# Fitting an antibody to a charged face of eL20

Charged and polar groups are comfortable in water, so a binder that buries them must supply well-placed partners. This site on archaeal large ribosomal subunit protein eL20 mixes such groups with hydrophobic ones: helices carry glutamates, arginines and leucines, beside strands and loops. All structures and binding outcomes here come from computer prediction, not from experiment.

Target: MSEIKIFRIIGNYMKNHKKYLFRKEVRALKEENALEKVLSQITSIGIFRRQISIQEIKEITLDEAQNYLIKELSE

Starting antibody Fv: VH: QVQLQQPGAELVMPGASVKLSCKASGYRFTIFYMHWVKQRPGEGLEWIGEILPILDETNDNQKFKGKATLTVDKSSSTAYMQLSSLTSEDSAVYYCARTLDPYSGQAGMGYWGQGTSVTVSS VL: DIQMTQSPSSLSASLGGKVTITCKASQDIDDVLAWYQHKPGKGPRLLIHYASTLLPGIPSRFSGSGSGRDYSFSISNLEPVDIATYYCLQAYRRDTFGAGTKLELK

The predicted pose of the binder on its target:
Amino acid sequence: MSEIKIFRIIGNYMKNHKKYLFRKEVRALKEENALEKVLSQITSIGIFRRQISIQEIKEITLDEAQNYLIKELSE
Amino acid sequence: QVQLQQPGAELVMPGASVKLSCKASGYRFTIFYMHWVKQRPGEGLEWIGEILPILDETNDNQKFKGKATLTVDKSSSTAYMQLSSLTSEDSAVYYCARTLDPYSGQAGMGYWGQGTSVTVSS
Amino acid sequence: DIQMTQSPSSLSASLGGKVTITCKASQDIDDVLAWYQHKPGKGPRLLIHYASTLLPGIPSRFSGSGSGRDYSFSISNLEPVDIATYYCLQAYRRDTFGAGTKLELK
């Protein structure tokens, strides 16, 4: 069993001719699990998966994490 | 030096199946959509579908449901399309093509294989 | 499914002239429309995506415009190298090519 990791995912999507940037930090076993979590969050607001462009997927340390909830849950 | 390598030709019998390959190199295979496109002689381009290898997720043209199945082998960076129950209507050139941007299916097909000419003989 | 109606099916025009090709989508595609050039014996070439954005290296005599359901593609100062078949493609949810426009020079 692999250890739970923290991933930062930065990307954007286009809607109504505007670019919307997003930055998410999620706990996951692997990169693909983190990607699925973030895509599911964004598609839940009506954005299609193929609309989403990913700029960065990076495993980060607890010290690098900026999301308050992620830090508390990872204690 | 993105490269998509396809066999030049396949000769197949009616009723059979064929599995077409598209060997990718020069980029991180898993994070770009791979598309498949059909062109019959003298006819236009027709989109078959796409697959995102990291998620093993497909998005297919309904017209090809039951005819074309898209898969990948991540360890060999190879995309496959299986065509089943072949008829003369399936005689065409089949291209694989990679999208421009990682993870995006909307950016356009910027890199193309040379195409595989499939001939379904009587 | 989203259908694309491309017209005309063929064009004949003079060197140095201008041509315009249109595509109409069966629904709003939010400008997610591309234009491709296809010459015999070669793979297709992406010219324009997101309706009006030229790819790097594409001459400025190529242009695209439109929104919603209605899109146009133009070539000005026609050159012999522009002899090809041109396709629109909507990439909103699934991809759909238009039927194509065969361009010939007089």

H: and L: mark the antibody's heavy and light chains, and residues without a prefix belong to the target. Numbering is sequential along each chain. Each design is built from, and compared with, the best design so far, initially the starting antibody.

## The outer loops and charge pairs

Design 1. L:Asp30 and L:Asp31, in CDR-L1, hydrogen-bond to the Asn16 backbone and to His17, respectively. L:Arg93, in CDR-L3, rests on Phe48 and bonds through its backbone to Arg50. Do L:Asp30Tyr, L:Asp31Gln and L:Arg93Tyr hurt binding?

Result: Yes, predicted binding suffers badly, and no reliable pose emerges. Larger side chains may crowd the His17 loop, but the edits cannot be judged separately.

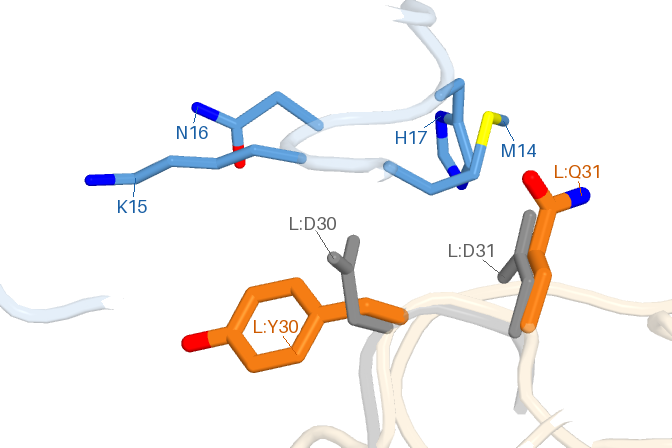
L:Asp30Tyr and L:Asp31Gln overlaid on the earlier pose near Asn16 and His17, with old side chains gray, new ones orange and target residues blue. Dashes in these pictures mark polar contacts in a single prediction; a bond that most other predictions lack is treated as absent in the text.

Design 2. H:Arg28 (CDR-H1) forms a salt bridge with Glu31, and H:Glu57 (CDR-H2) with Arg49. H:Gly105 (CDR-H3) makes backbone bonds to Arg50. Could H:Arg28Asn, H:Glu57Asp and H:Gly105Asp cost the binder some grip?

Result: Yes, the modelled grip loosens greatly, leaving the pose uncertain. Neutralizing one salt-bridge partner and shortening another may contribute.

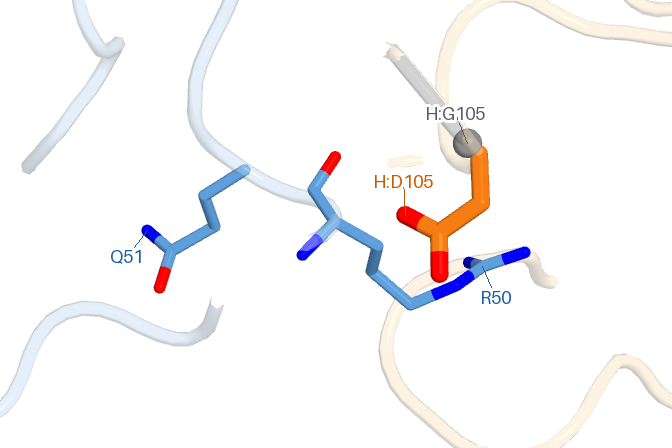
H:Gly105Asp overlaid on the earlier pose near Arg50 and Gln51.

Design 3. H:Leu55, in CDR-H2, lies against Leu35. In CDR-L3, L:Arg94 grazes Arg50 and L:Asp95 pairs with its charge. How do H:Leu55Arg, L:Arg94Glu and L:Asp95Lys look?

Result: Very poor; predicted binding collapses, with no dependable pose. Lysine could repel Arg50, and arginine is an awkward partner for hydrophobic Leu35.

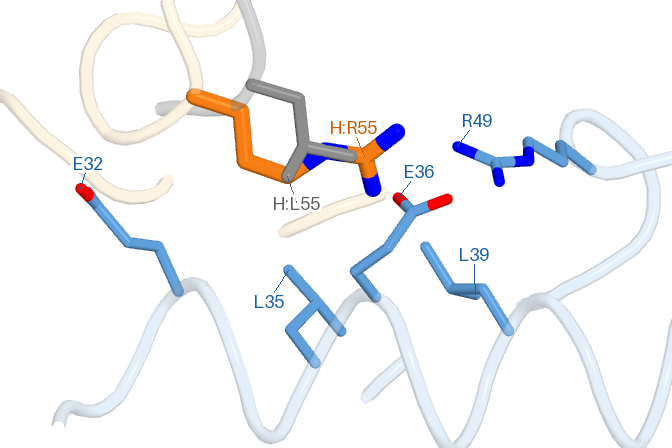
H:Leu55Arg near Glu32, Leu35 and Glu36.

Design 4. Is L:Asp30Tyr alone, replacing the aspartate bonded to the Asn16 backbone, a favourable change?

Result: No, it is predicted to be unfavourable, and the pose is unresolved. A bulky ring may fit this loop less well than a small polar group.

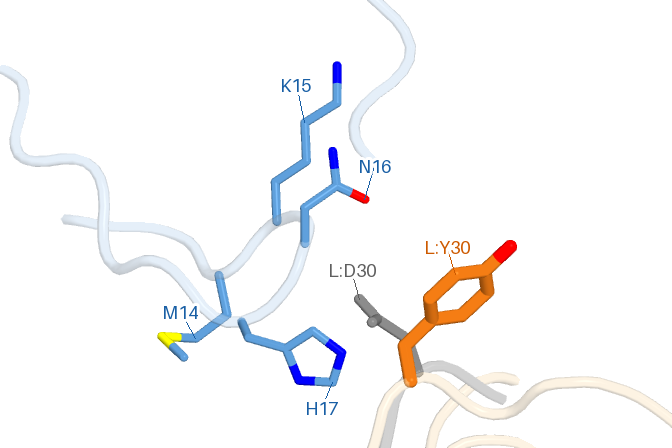
L:Asp30Tyr near Lys15, Asn16 and His17.

## CDR-H3, CDR-L3 and their neighbours

Design 5. H:Tyr103, in CDR-H3, covers Leu35, Ile54 and Ile57, while H:Gly105 and L:Ala91 offer their backbones to Arg50. Do H:Tyr103Asn, H:Gly105Pro and L:Ala91Asn hurt binding?

Result: No, the prediction is essentially neutral, and the starting antibody stays. H:Asn103's backbone bonds to Ser53 and L:Asn91 keeps the Arg50 bond. H:Pro105, lacking a backbone NH, only brushes the target, and L:Asp30 loses its Asn16 bond. Gains and losses may cancel.

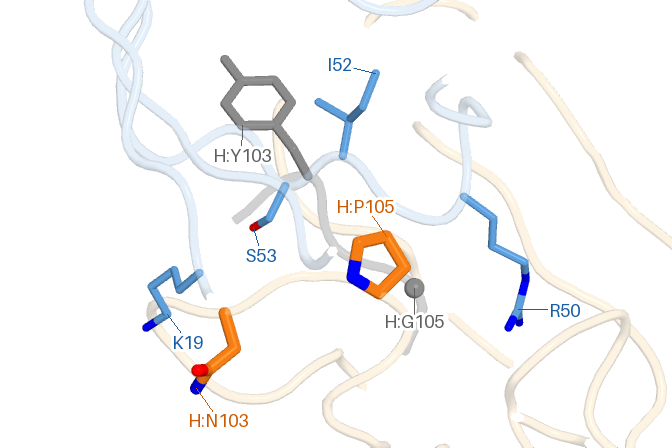
H:Tyr103Asn and H:Gly105Pro near Arg50, Ile52 and Ser53, with the old binder overlaid on the new pose.

Design 6. H:Leu55 touches Leu35, H:Gln106 lies along Arg50 and Gln51, and L:Ala91 bonds to Arg50. Could H:Leu55Tyr, H:Gln106Glu and L:Ala91Glu weaken the grip?

Result: Yes, the computed grip is far weaker, with no convincing pose. Arg50 already pairs with H:Glu50 and L:Asp95, so further acids may repel these more than they help.

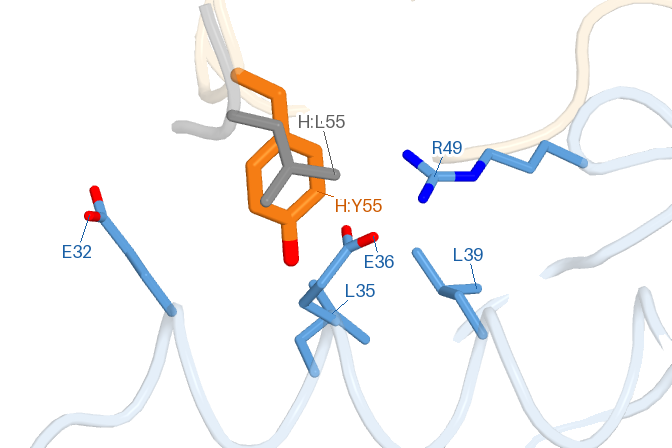
H:Leu55Tyr near Leu35, Leu39 and Arg49.

Design 7. L:Asp30 bonds to Asn16, L:Arg93 contacts Phe48 and Arg50, and L:Asp95 pairs with Arg50. How do L:Asp30Trp, L:Arg93Thr and L:Asp95Gln look?

Result: Very poor; expected binding deteriorates sharply and no pose is trustworthy. Bulk at L:30 and the loss of a charge partner for Arg50 are both plausible causes.

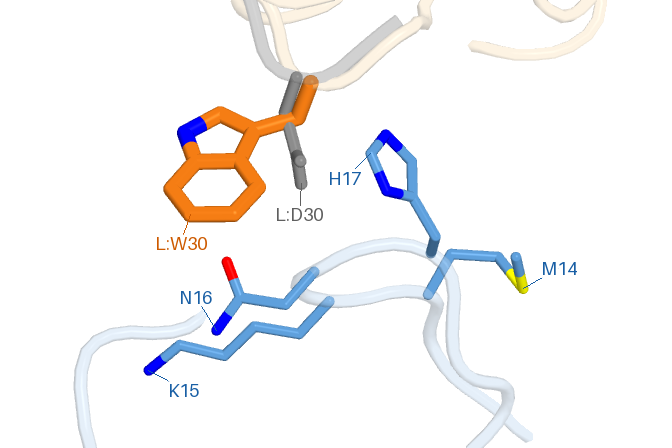
L:Asp30Trp overlaid on the earlier pose near Asn16 and His17.

Design 8. In CDR-H3, H:Pro102 skims Ser53 and Ile54, H:Gly105 bonds to Arg50, and H:Gln106 touches Arg50 and Gln51. Are H:Pro102Asn, H:Gly105Ala and H:Gln106Ala favourable?

Result: Yes, they are predicted to be favourable together, and all are carried forward. H:Ala105 keeps the backbone pairing and adds packing against Arg50, H:Ala106 still touches Gln51, and H:Asn102 only grazes Ile54. New bonds from H:Ser104, L:Tyr92 and L:Arg94 suggest that both loops settle better around Arg50 and Gln51.

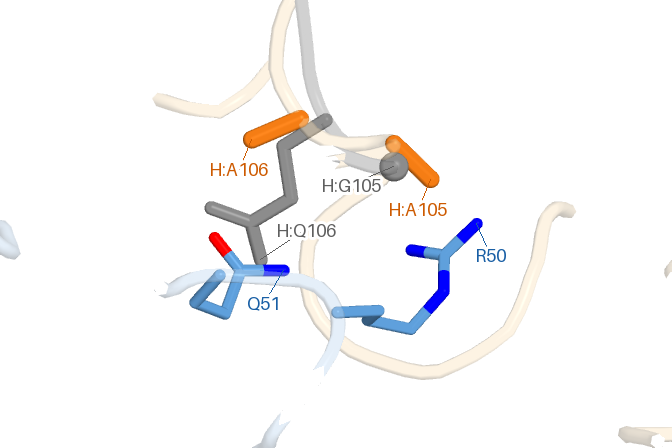
H:Gln106Ala and H:Gly105Ala beside Arg50 and Gln51.

Design 9. L:Ala91, L:Tyr92 and L:Arg94 make backbone bonds to Arg50 or Gln51, and the tyrosine also leans on Phe48. Do L:Ala91Asp, L:Tyr92Ile and L:Arg94Tyr hurt binding?

Result: Yes, modelled binding suffers. L:Asp91 still bonds to Arg50 and L:Ile92 still meets Phe48, but neither bonds to Gln51, and L:Tyr94 hardly reaches Arg50. The thinner network may explain the decline.

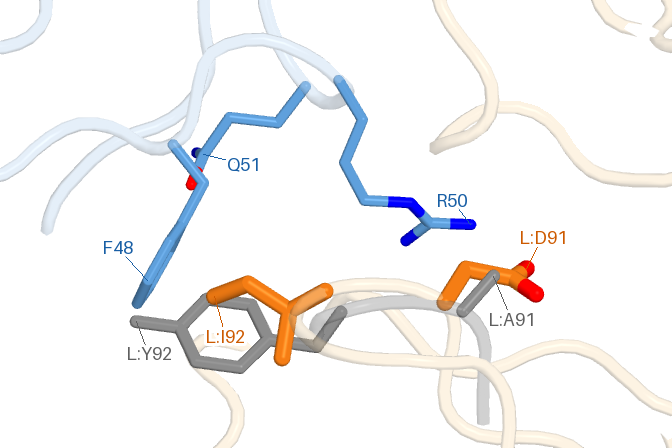
L:Tyr92Ile and L:Ala91Asp near Phe48, Arg50 and Gln51.

Design 10. H:Tyr103 covers Leu35, Ile54 and Ile57. The backbones of L:Ala91 and L:Arg94 hold Arg50, the former also Gln51. Could H:Tyr103Asn, L:Ala91Gly and L:Arg94His cost some grip?

Result: No, the predicted grip tightens, making this the best design so far. H:Asn103 bonds to Ser53 and the Ile54 backbone, H:Asn102 also bonds to Ser53, and both light-chain positions keep their Arg50 bonds. Small amides appear to suit this strand, although the credit is shared. L:Asp30 loses contacts here, so its trouble with tyrosine may reflect bulk more than a missing bond.

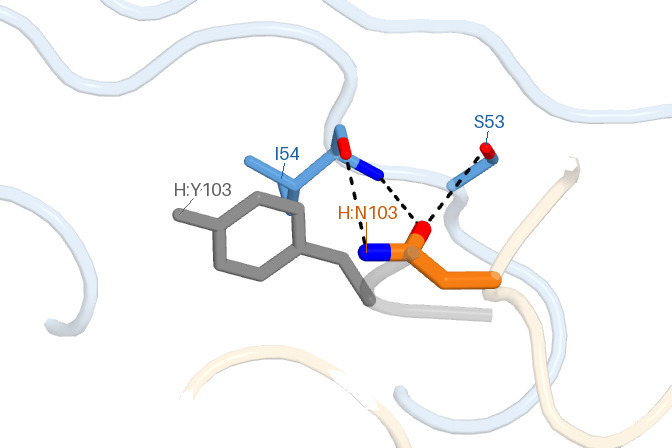
H:Tyr103Asn beside Ser53 and Ile54, with the old binder overlaid on the new pose.

## Around Arg50 and out to the rim

Design 11. H:Arg28 pairs with Glu31, H:Glu50 pairs with Arg50, and L:Asp31 bonds to His17. How do H:Arg28Asn, H:Glu50Trp and L:Asp31Gln look?

Result: Very poor; computed binding falls steeply, without a settled pose. Removing the charge from two salt-bridge partners is a likely cause.

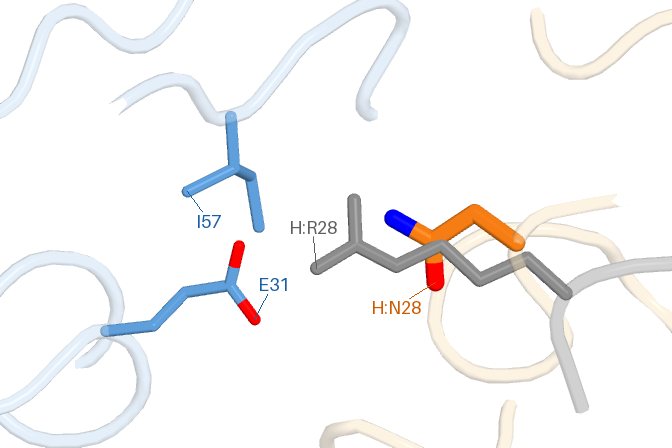
H:Arg28Asn near Glu31 and Ile57.

Design 12. H:Ile54 sits against Glu32 and Leu35, H:Ser104 against Gln51, Ile52 and Ser53, and L:Asp95 pairs with Arg50. Are H:Ile54Val, H:Ser104Gly and L:Asp95Tyr favourable?

Result: No, the prediction is strongly unfavourable and gives no clear pose. The smaller residues may sacrifice packing, while tyrosine cannot supply aspartate's charge.

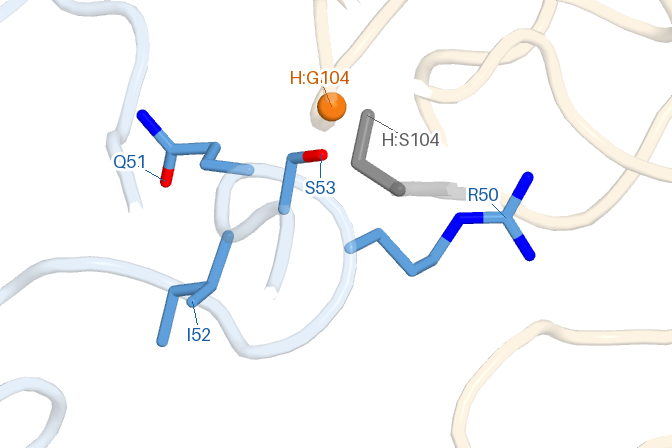
H:Ser104Gly near Gln51, Ile52 and Ser53.

Design 13. H:Tyr33, in CDR-H1, lies against Arg50, H:Glu50 pairs with that arginine, and L:Arg93 rests on Phe48. Do H:Tyr33Thr, H:Glu50Leu and L:Arg93Ile hurt binding?

Result: Yes, predicted binding suffers greatly. H:Thr33 makes no lasting contact, and H:Leu50 and L:Ile93 merely brush Arg50. That arginine loses both an aromatic neighbour and a countercharge, which probably matters.

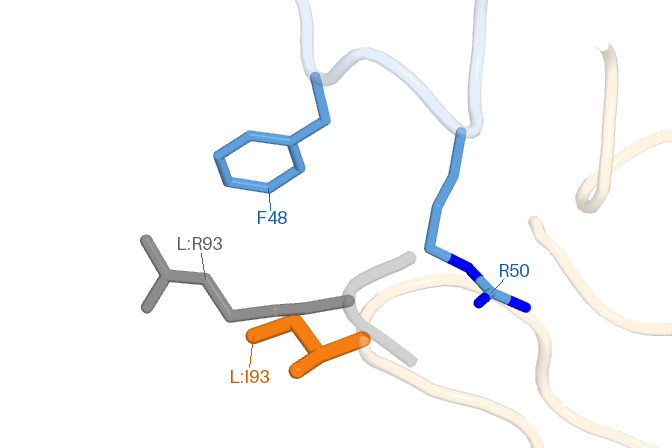
L:Arg93Ile near Phe48 and Arg50.

Design 14. H:Tyr33 flanks Arg50, H:Ser104 nestles against Gln51 through Ser53, and L:Asp30 now just grazes Asn16. Could H:Tyr33Gln, H:Ser104Gly and L:Asp30Phe weaken the grip?

Result: Yes, the modelled grip loosens greatly. H:Gln33 has no steady partner and L:Phe30 scarcely meets His17. H:Gly104 gains a backbone bond to Ile52, apparently too little to offset the lost packing.

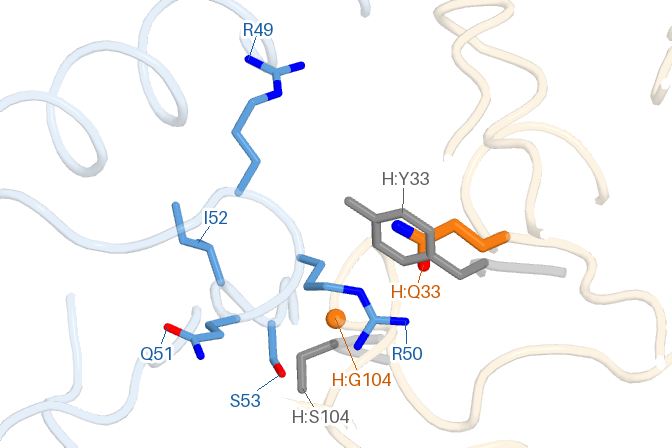
H:Ser104Gly and H:Tyr33Gln near Arg50, Gln51 and Ile52.

Design 15. H:Ala106 pairs backbones with Arg50 and touches Gln51. L:Asp31 bonds to His17, and L:Asp95 pairs with Arg50. How do H:Ala106Leu, L:Asp31Asn and L:Asp95Asn look?

Result: Very poor; expected binding drops sharply and the pose is in doubt. Asparagine nearly matches aspartate's shape, so lost charge is a suspect, though the leucine may also contribute.

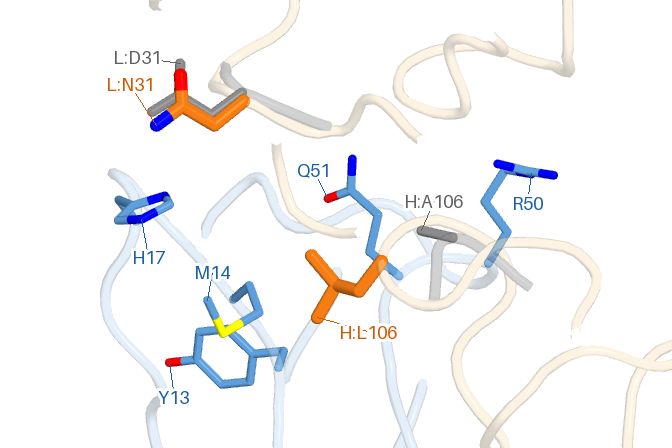
H:Ala106Leu and L:Asp31Asn overlaid on the earlier pose near His17, Arg50 and Gln51.

## CDR-H3 from Arg50 to Ile54

Design 16. H:Asn103 bonds to Ser53 and the Ile54 backbone, and also lies against Ile54. Is H:Asn103Leu favourable?

Result: No, it is predicted to be unfavourable. Leucine reaches Leu35 and Ile54 but loses the hydrogen bonds, and H:Ser104 slips off Gln51 and Ile52. With size little changed, polar bonding seems worth more here than hydrophobic contact.

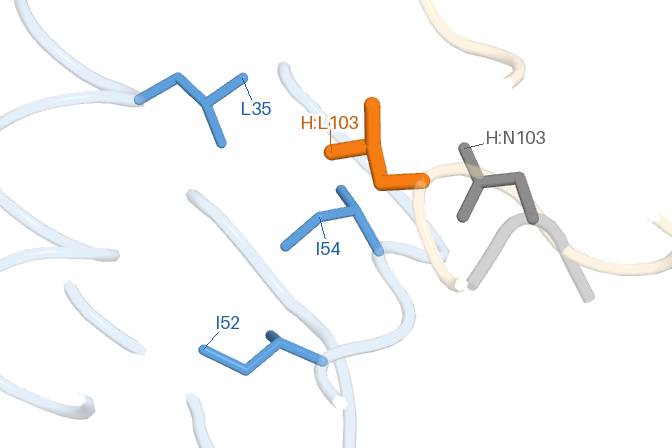
H:Asn103Leu near Leu35, Ile52 and Ile54, with the old binder overlaid on the new pose.

Design 17. H:Asn103 holds Ser53 and Ile54, H:Ala106 contacts Arg50 and Gln51, and L:Arg93 rests on Phe48. Do H:Asn103Phe, H:Ala106Leu and L:Arg93Glu hurt binding?

Result: Yes, computed binding suffers badly. H:Phe103 covers Leu35, Ile54 and Ile57 without hydrogen bonds, H:Leu106 keeps only the Gln51 contact, and L:Glu93 leaves Phe48. Again, hydrophobic packing seems unable to repay the losses.

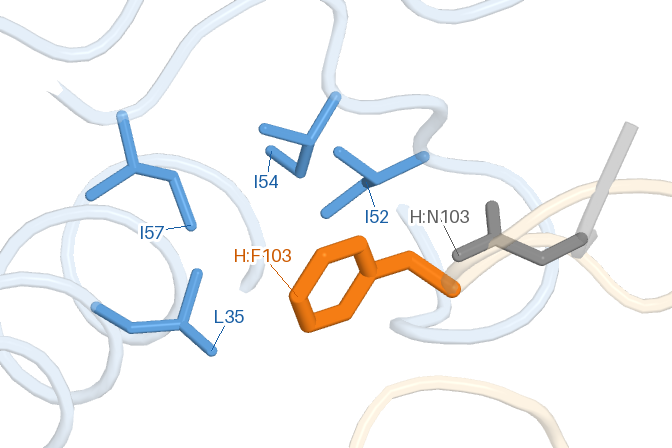
H:Asn103Phe near Leu35, Ile54 and Ile57, with the old binder overlaid on the new pose.

Design 18. H:Ala106 bonds to the Arg50 backbone and touches Gln51. Could H:Ala106Gln, which restores the starting residue, cost some grip?

Result: No, the predicted grip tightens, and the edit is kept. Glutamine lies along both Arg50 and Gln51, and H:Ser104 bonds to their backbones. The longer, neutral side chain probably fills this polar space better, suggesting that design 8 gained through its other edits.

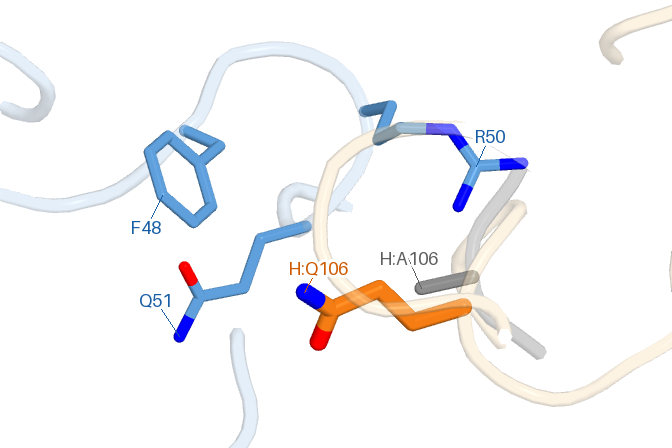
H:Ala106Gln near Phe48, Arg50 and Gln51.

## What the target wants

Design 18 is the best overall, with a confidently modelled interface and far better predicted binding than the start. It carries H:Pro102Asn, H:Tyr103Asn, H:Gly105Ala, L:Ala91Gly and L:Arg94His.

Final antibody: VH: QVQLQQPGAELVMPGASVKLSCKASGYRFTIFYMHWVKQRPGEGLEWIGEILPILDETNDNQKFKGKATLTVDKSSSTAYMQLSSLTSEDSAVYYCARTLDNNSAQAGMGYWGQGTSVTVSS VL: DIQMTQSPSSLSASLGGKVTITCKASQDIDDVLAWYQHKPGKGPRLLIHYASTLLPGIPSRFSGSGSGRDYSFSISNLEPVDIATYYCLQGYRHDTFGAGTKLELK

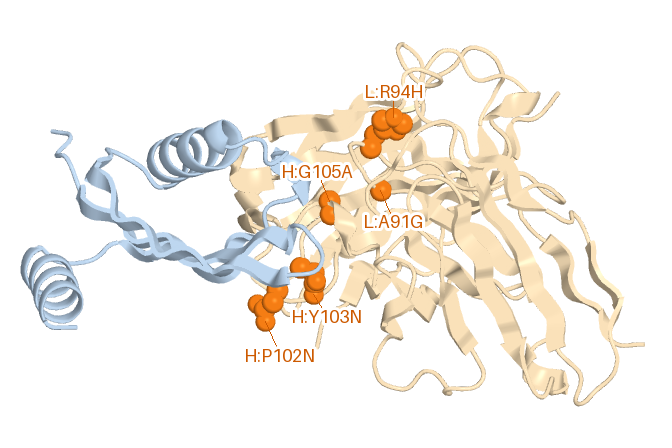
The final complex, with the target pale blue, the binder pale orange and side chains that differ from the start as orange spheres.

The predictions favour a binder that surrounds Arg50, with acids at H:50 and L:95, an aromatic ring at H:33, and small residues at H:105 and L:91 whose backbones bond to it. Along the adjoining stretch, they favour small polar residues at H:102 through H:104 and glutamine at H:106. Single edits support asparagine over leucine at H:103 and glutamine over alanine at H:106, whereas most other preferences are inferred from grouped edits.

Farther out, the favoured design keeps H:Arg28 opposite Glu31, H:Glu57 opposite Arg49, and L:Asp31 beside His17. Aliphatic side chains at H:54 and H:55 cover Leu35, and L:Tyr92 and L:Arg93 cover Phe48. The predictions argue against aromatic bulk at L:30, removing Arg50's acidic partners, and trading hydrogen bonds at H:103 for purely hydrophobic contact.